# A helical minibinder against a NadR/Ttd14 AAA domain

The starting design was a 73-residue minibinder of four helices, set against a NadR/Ttd14 AAA domain-containing protein from Flavobacteriales. All structures and outcomes here were computed by a prediction model, and real binding may differ.

Target sequence: MTFNKRVIITGGPGTGKSTLLNLLEKRGYHCHQEISRAVIRQQLDLGTKLLPWDDLPGFSHLVFAGQKQQYEAVVPGKWNFYDRGMPDVLAYLRKESIHEEILEDMARQYPYYPTVFLTPPWPEIYSVDEERREDLDAMHTIHDELQGVYEDLGYEVMELPRIPAEERLKMILEKLEIR

Starting binder: MSEEEREREENRRFSLRIFNEFIDFLLRNGVSGLTAEDVFFMLHMMFDADELRELFKDPEVRRRLREVFRRIR

Backbone model:
Amino acid sequence: MTFNKRVIITGGPGTGKSTLLNLLEKRGYHCHQEISRAVIRQQLDLGTKLLPWDDLPGFSHLVFAGQKQQYEAVVPGKWNFYDRGMPDVLAYLRKESIHEEILEDMARQYPYYPTVFLTPPWPEIYSVDEERREDLDAMHTIHDELQGVYEDLGYEVMELPRIPAEERLKMILEKLEIR
Amino acid sequence: MSEEEREREENRRFSLRIFNEFIDFLLRNGVSGLTAEDVFFMLHMMFDADELRELFKDPEVRRRLREVFRRIR
């Protein structure tokens, strides 16, 4: 619908997502930061076990609560860009074969703009010399899980090529029909 | 030190804190049934690429990660 201007930009590590989001913010677009790091910080400070390695389902519920607040904090009538969205958390749960029906239902109840922009793996950005193949496998697994989750929820996933952030921005604005 | 440099330094310290808490958890609770891919998947869930690149510049980070991988094998 014409009122849903909540656009997700997502991707795994080594994809240039942060540079792109910083550029969008500099151009005056409203950008919403990813939630997971803030949740981890809060739980470490409080000393709870609601951490992704300790209690992924419990952690995921906290992330969803923050994402719901962020979803509701949209600047109405303006394009808002989100650094990851509710479906991102589902990708991690599905990778671990964990099914949280309530969270899946929430992701359907809070739709974003129908096109999601996905930044692909860009392995030259980092590597660990030991276990390099396993690192690359993880990067591809994350990419595939993100694409699969968004597609299963009915989104069109548009992969952004490994090109400079200004060119990626152009592609996004063209897709959204913004001058 | 500019405000941007202070923020970057605070983010580096926090990234290191997250990493060490995760590694400490793995070493305390054992790594039975985990693969190296599982460990990287968790790292990729917690960190962006720039954060991982900065973390992996630290030889102690790499040493601790190799210790986890040694125990997986």

The binder's first helix lay along the target's R37, I40, R41 and L44 and reached W53. Its second ran from the target's P52 and W53 past Y92 and K95 to the stretch from E134 to I142. The third sat by the target's P13 and Y126, and the fourth approached E130 and E131.

Each variant carried substitutions in the binder and was compared with the incumbent, the best design up to that point.

## The first and third helices

F14L changed a first-helix phenylalanine that rested on the target's R41. The variant came out far ahead in the prediction and became the incumbent. Leucine touched both R37 and R41 of the target, and the binder's H44 added packing against the target's D135. A compact, branched side chain probably fitted the arginines' hydrocarbon stems better than a rigid ring did.

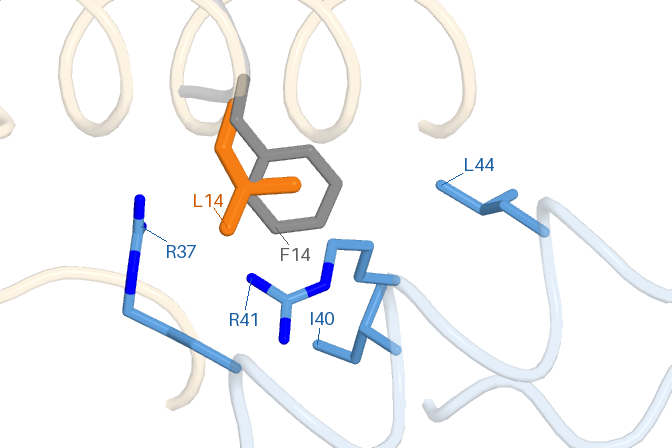
F14L beside the target's R37, I40, R41 and L44, with the old side chain gray, the new one orange and target residues blue. Dashes in these pictures mark polar contacts in a single prediction; some don't hold up in repeat predictions, and the text doesn't count them.

A49P replaced a third-helix alanine lying against the target's P13. The prediction was about level, so the incumbent stayed. Proline reached the target's G14 as well, but the binder's H44 and M45 lost some packing, which may have offset any gain.

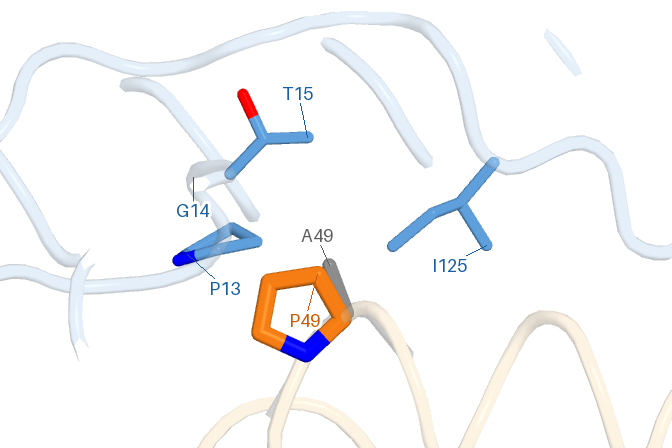
A49P with the target's P13, G14, T15 and I125.

F22I+E51Y altered a ring on the target's W53 and a glutamate that formed a salt bridge with the target's R37. By the model, this variant was far less likely to bind. Both new residues touched the same partners, but tyrosine could not supply the charge pair. That loss, the smaller surface offered to W53, or both could have been responsible.

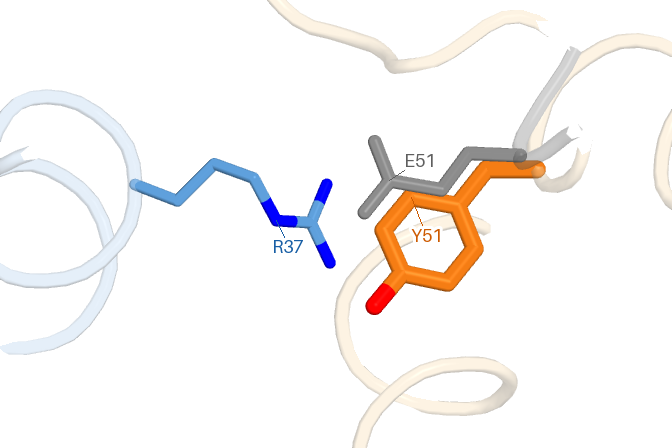
E51Y next to the target's R37.

## The acidic stretch and the W53 surface

F40R+H44I changed two second-helix residues. F40 lay on the target's E131, E134 and D135, while H44 hydrogen-bonded to D135 and nestled among P13, A138, M139 and I142. The pair came out far behind in the prediction. Arginine made salt bridges to E134 and D135, but isoleucine lost the hydrogen bond and the I142 contact. The new charge pairs apparently could not replace the fit of the original rings.

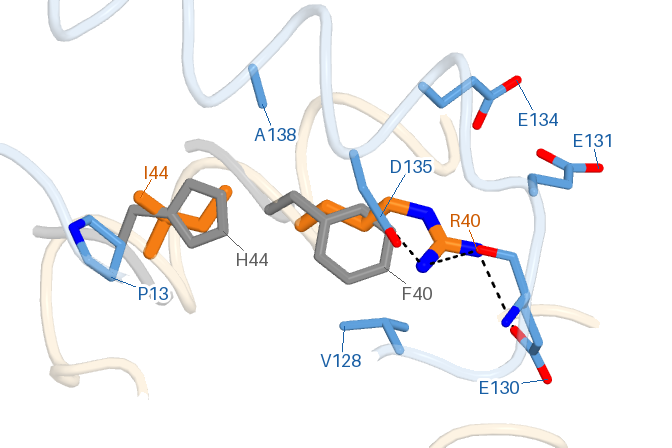
F40R+H44I among the target's P13, E131, E134, D135 and A138.

I18K put lysine where a first-helix isoleucine touched the target's I40 and W53. The model made binding far less likely and could not place the binder with confidence. Pressing a charge against this hydrophobic surface, close to the target's positive R37, was probably costly.

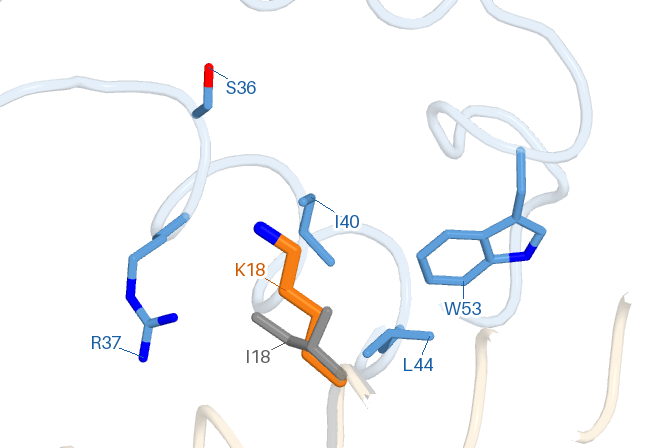
I18K laid onto the incumbent's pose, near the target's R37, I40, L44 and W53.

F25L exchanged the first-helix ring that covered the target's W53 and D54. It fell far behind in the prediction, with no reliable arrangement of the complex. Since leucine is also hydrophobic, the result suggested that the ring's size or flat face mattered.

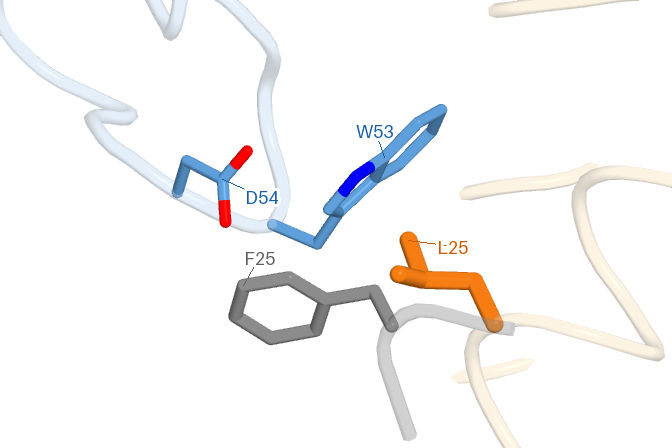
F25L by the target's W53 and D54.

F40A+A49K removed the ring on the target's E131, E134 and D135 and lengthened the alanine beside P13. Binding was much less likely, by the model. The new alanine only grazed the target, and lysine left P13 for G14 and I125. Lost packing at position 40 was a plausible cause, though the lysine may have contributed.

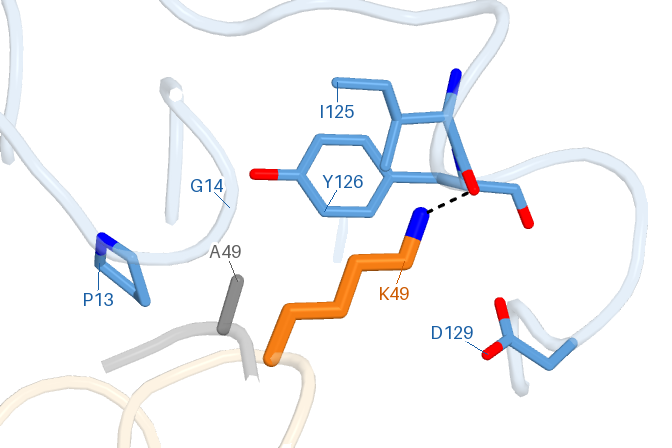
A49K near the target's P13, G14, I125 and Y126.

## The second helix and its neighbors

M45D+D48N changed a methionine packed against the target's P52, L56 and Y92, and a loop aspartate hydrogen-bonded to the target's S18. The prediction put the variant far behind. The new aspartate paired with the target's R84 and hydrogen-bonded to Y92 but gave up P52 and L56, while asparagine scarcely reached S18. Polar bonds may have been poor payment for placing a charge in a largely hydrophobic site.

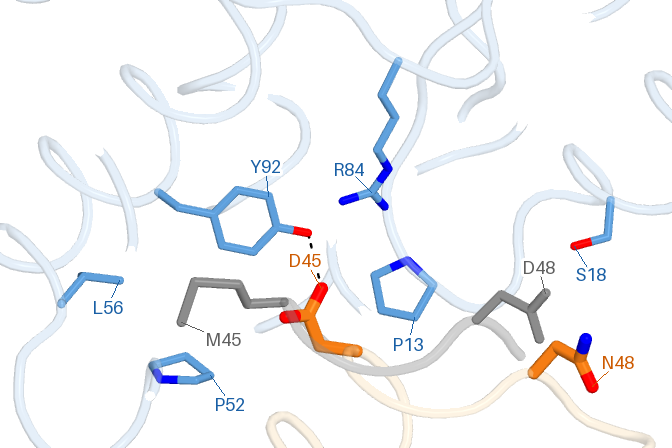
M45D+D48N with the target's S18, P52, L56, R84 and Y92.

L14I+D38E made two conservative changes, to the leucine on the target's R37 and R41 and to a second-helix aspartate paired with the target's K95. The variant was less likely to bind, by the model. Isoleucine kept both arginine contacts, but glutamate lost the salt bridge, and the binder's N11 lost a hydrogen bond to the target's R37. Side-chain length or branching seemed to matter even with the chemistry preserved.

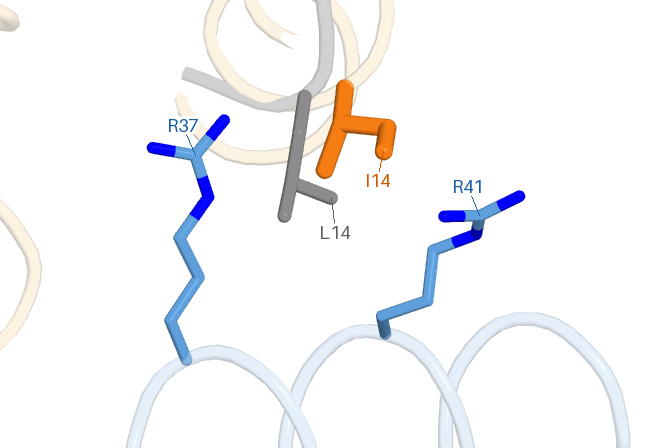
L14I against the target's R37 and R41.

## Aromatic positions and the first helix

F25M+R73K replaced the ring over the target's W53 and D54 and the terminal arginine paired with the target's E131. It came out far behind in the prediction. Methionine held W53 alone, and lysine found no lasting partner. This fitted a need for the ring at position 25, although the missing salt bridge could also have counted.

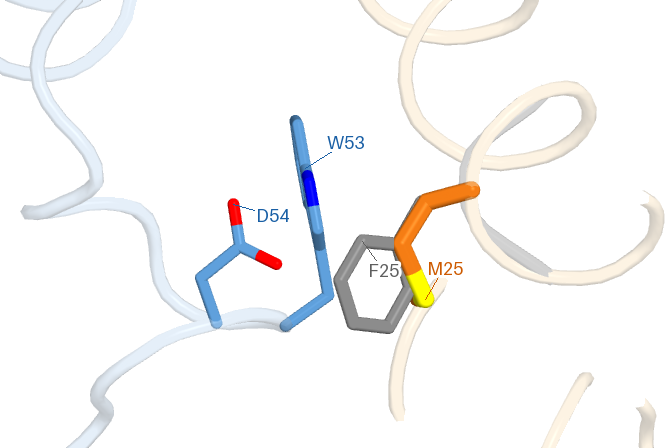
F25M with the target's W53 and D54.

F22V+F40Y shrank one ring on the target's W53 and added a hydroxyl to another on E131, E134 and D135. By the model, the pair was far less likely to bind. No dependable pose emerged, so contacts could not explain why. As in the variant with F22I, position 22 had lost its aromatic surface, but neither substitution was tested alone.

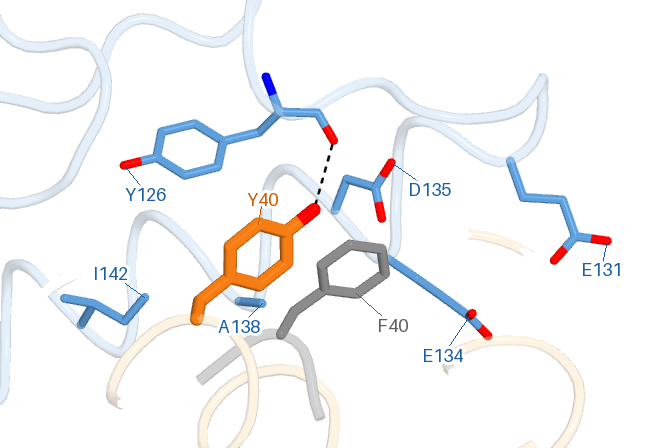
F40Y near the target's Y126, E131, E134, D135 and A138.

F25V+E51W changed the phenylalanine on the target's W53 and D54 and the glutamate bridging to R37. This variant also landed far behind in the prediction, its position on the target uncertain. Valine presumably covered W53 poorly, as leucine may have, and tryptophan could not replace the negative charge.

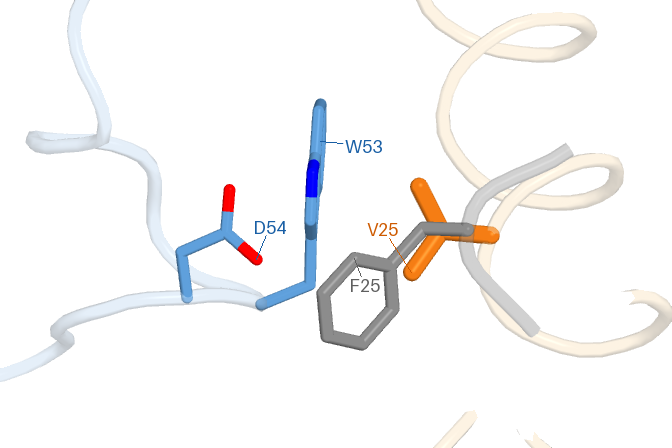
F25V beside the target's W53 and D54.

I18M offered a more flexible side chain in place of the isoleucine on the target's I40 and W53. It was about as likely to bind, by the model, and the incumbent remained. Methionine kept I40 and traded W53 for R37, while the binder's M46 lost some packing. Set beside I18K, this suggested that the site accepted a different shape more readily than a positive charge.

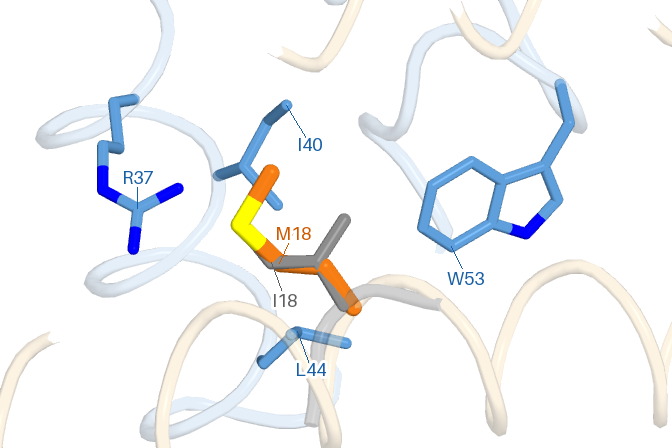
I18M among the target's R37, I40, L44 and W53.

## The surfaces around Y92 and P52

F41R replaced a second-helix ring that touched the target's Y92, K95, T141 and I142. The prediction was essentially a tie, and the substitution was not kept. Arginine still packed against K95 and I142, added A138 and formed a salt bridge with the target's E145, while the binder's D38 lost its bridge to K95. One charge pair seemed to have been traded for another.

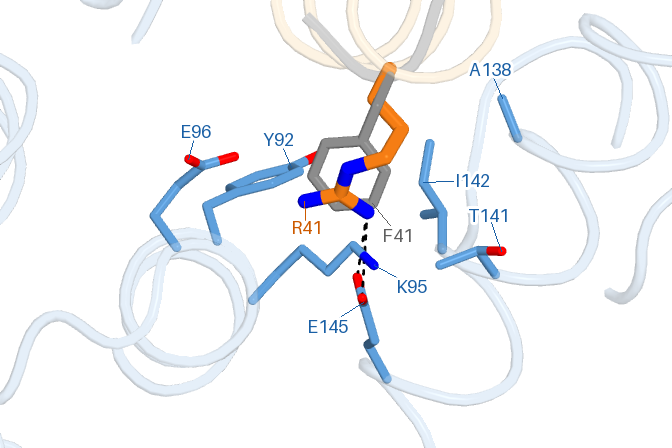
F41R with the target's Y92, K95, T141, I142 and E145.

F22Y+M46Y introduced tyrosines for the phenylalanine on the target's W53 and for a second-helix methionine on I40, P52 and W53. The variant came out ahead in the prediction and became the incumbent. Y22 stayed on W53. Y46 left W53, kept I40 and P52, reached S36 and F59, and made a hydrogen bond involving backbone with the target's R37. Fuller occupation of this pocket was a likely reason, though the two tyrosines' effects could not be separated.

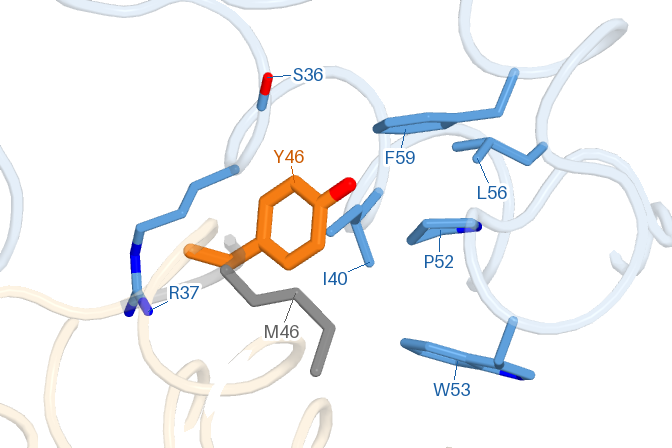
M46Y among the target's S36, R37, I40, P52, W53 and F59.

## Charged edges and nearby packing

S15K+E37R added positive charge at two sites. The binder's S15 hydrogen-bonded to the target's R37, and the binder's E37 hydrogen-bonded to T141 while lying close to the like-charged D137. The model rated the pair less likely to bind. The new arginine bridged to D137 but lost the T141 bond. Lysine brought its charge up against the target's R37, which lost its hydrogen bonds from binder positions 11 and 15. Relieving one repulsion while creating another was apparently a poor exchange.

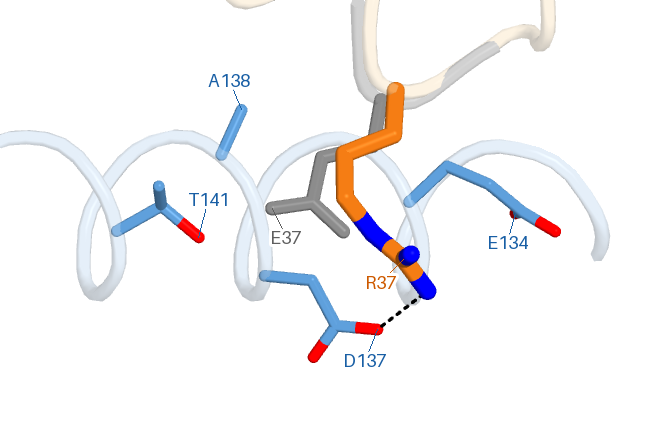
E37R facing the target's E134, D137, A138 and T141.

M42F+F69L changed a second-helix methionine on the target's P52 and W53 and a fourth-helix phenylalanine that by then had no consistent target contact. This variant was more likely to bind, by the model, and took over as incumbent. F42 kept both partners, and the binder's M45 and Y46 gained the target's I142 and Y92, respectively. A ring may have suited the proline and tryptophan better, although L69, still without a steady partner, could have helped through the binder's own fold.

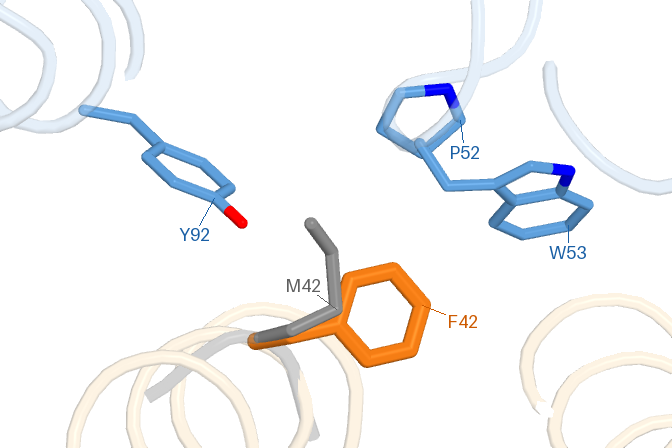
M42F against the target's P52, W53 and Y92.

R17K+F47H altered a first-helix arginine that lay on the target's L44 and paired with the target's D45, and a loop phenylalanine that only brushed P13 and R37. It came out behind in the prediction. Lysine kept the packing but lost the salt bridge, and histidine remained marginal to the interface. The missing bridge was the most visible explanation, though an effect of histidine on the fold was possible.

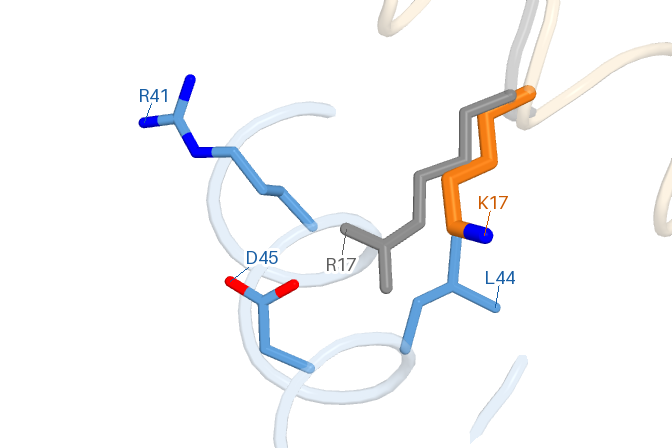
R17K near the target's R41, L44 and D45.

## The resulting interface

The best design carried F14L, F22Y+M46Y and M42F+F69L. It came out far ahead of the starting design in the prediction, with a confidently modelled interface.

Final binder: MSEEEREREENRRLSLRIFNEYIDFLLRNGVSGLTAEDVFFFLHMYFDADELRELFKDPEVRRRLREVLRRIR

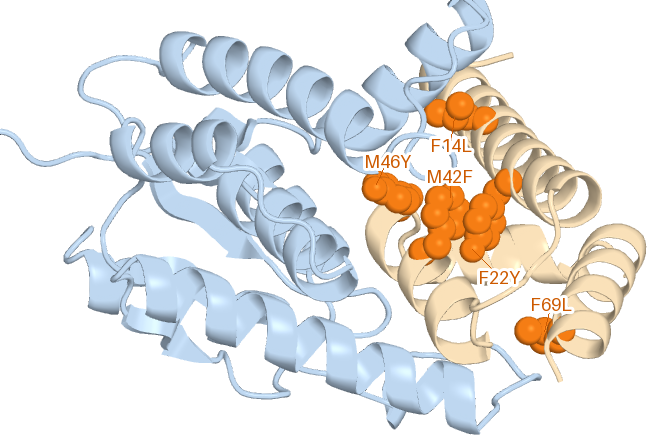
The final complex, with the target pale blue, the binder pale orange and side chains that differ from the start shown as orange spheres.

The predictions favored aromatic cover for the target's P52 and W53, supplied by the binder's Y22, F25 and F42, with Y46 extending toward F59. They also favored leucine at binder position 14, against the target's arginine stems, and isoleucine or methionine at 18. The evidence was firmest at positions 14, 18 and 25, where substitutions were tested alone.

On the second helix, the favored design kept F40 and H44 against the target's D135, and M45 against Y92, while position 41 accepted phenylalanine or arginine. Around this core, the predictions leaned toward keeping the binder's R17, D38 and E51, paired with the target's D45, K95 and R37, and its S15 and D48 as hydrogen-bond partners, although all these were varied only in combination.

The changes to avoid, by the model, were aliphatic replacements for the rings at binder positions 22 and 25, positive charge near the target's I40 and R37, and new salt bridges bought at the expense of close hydrophobic packing.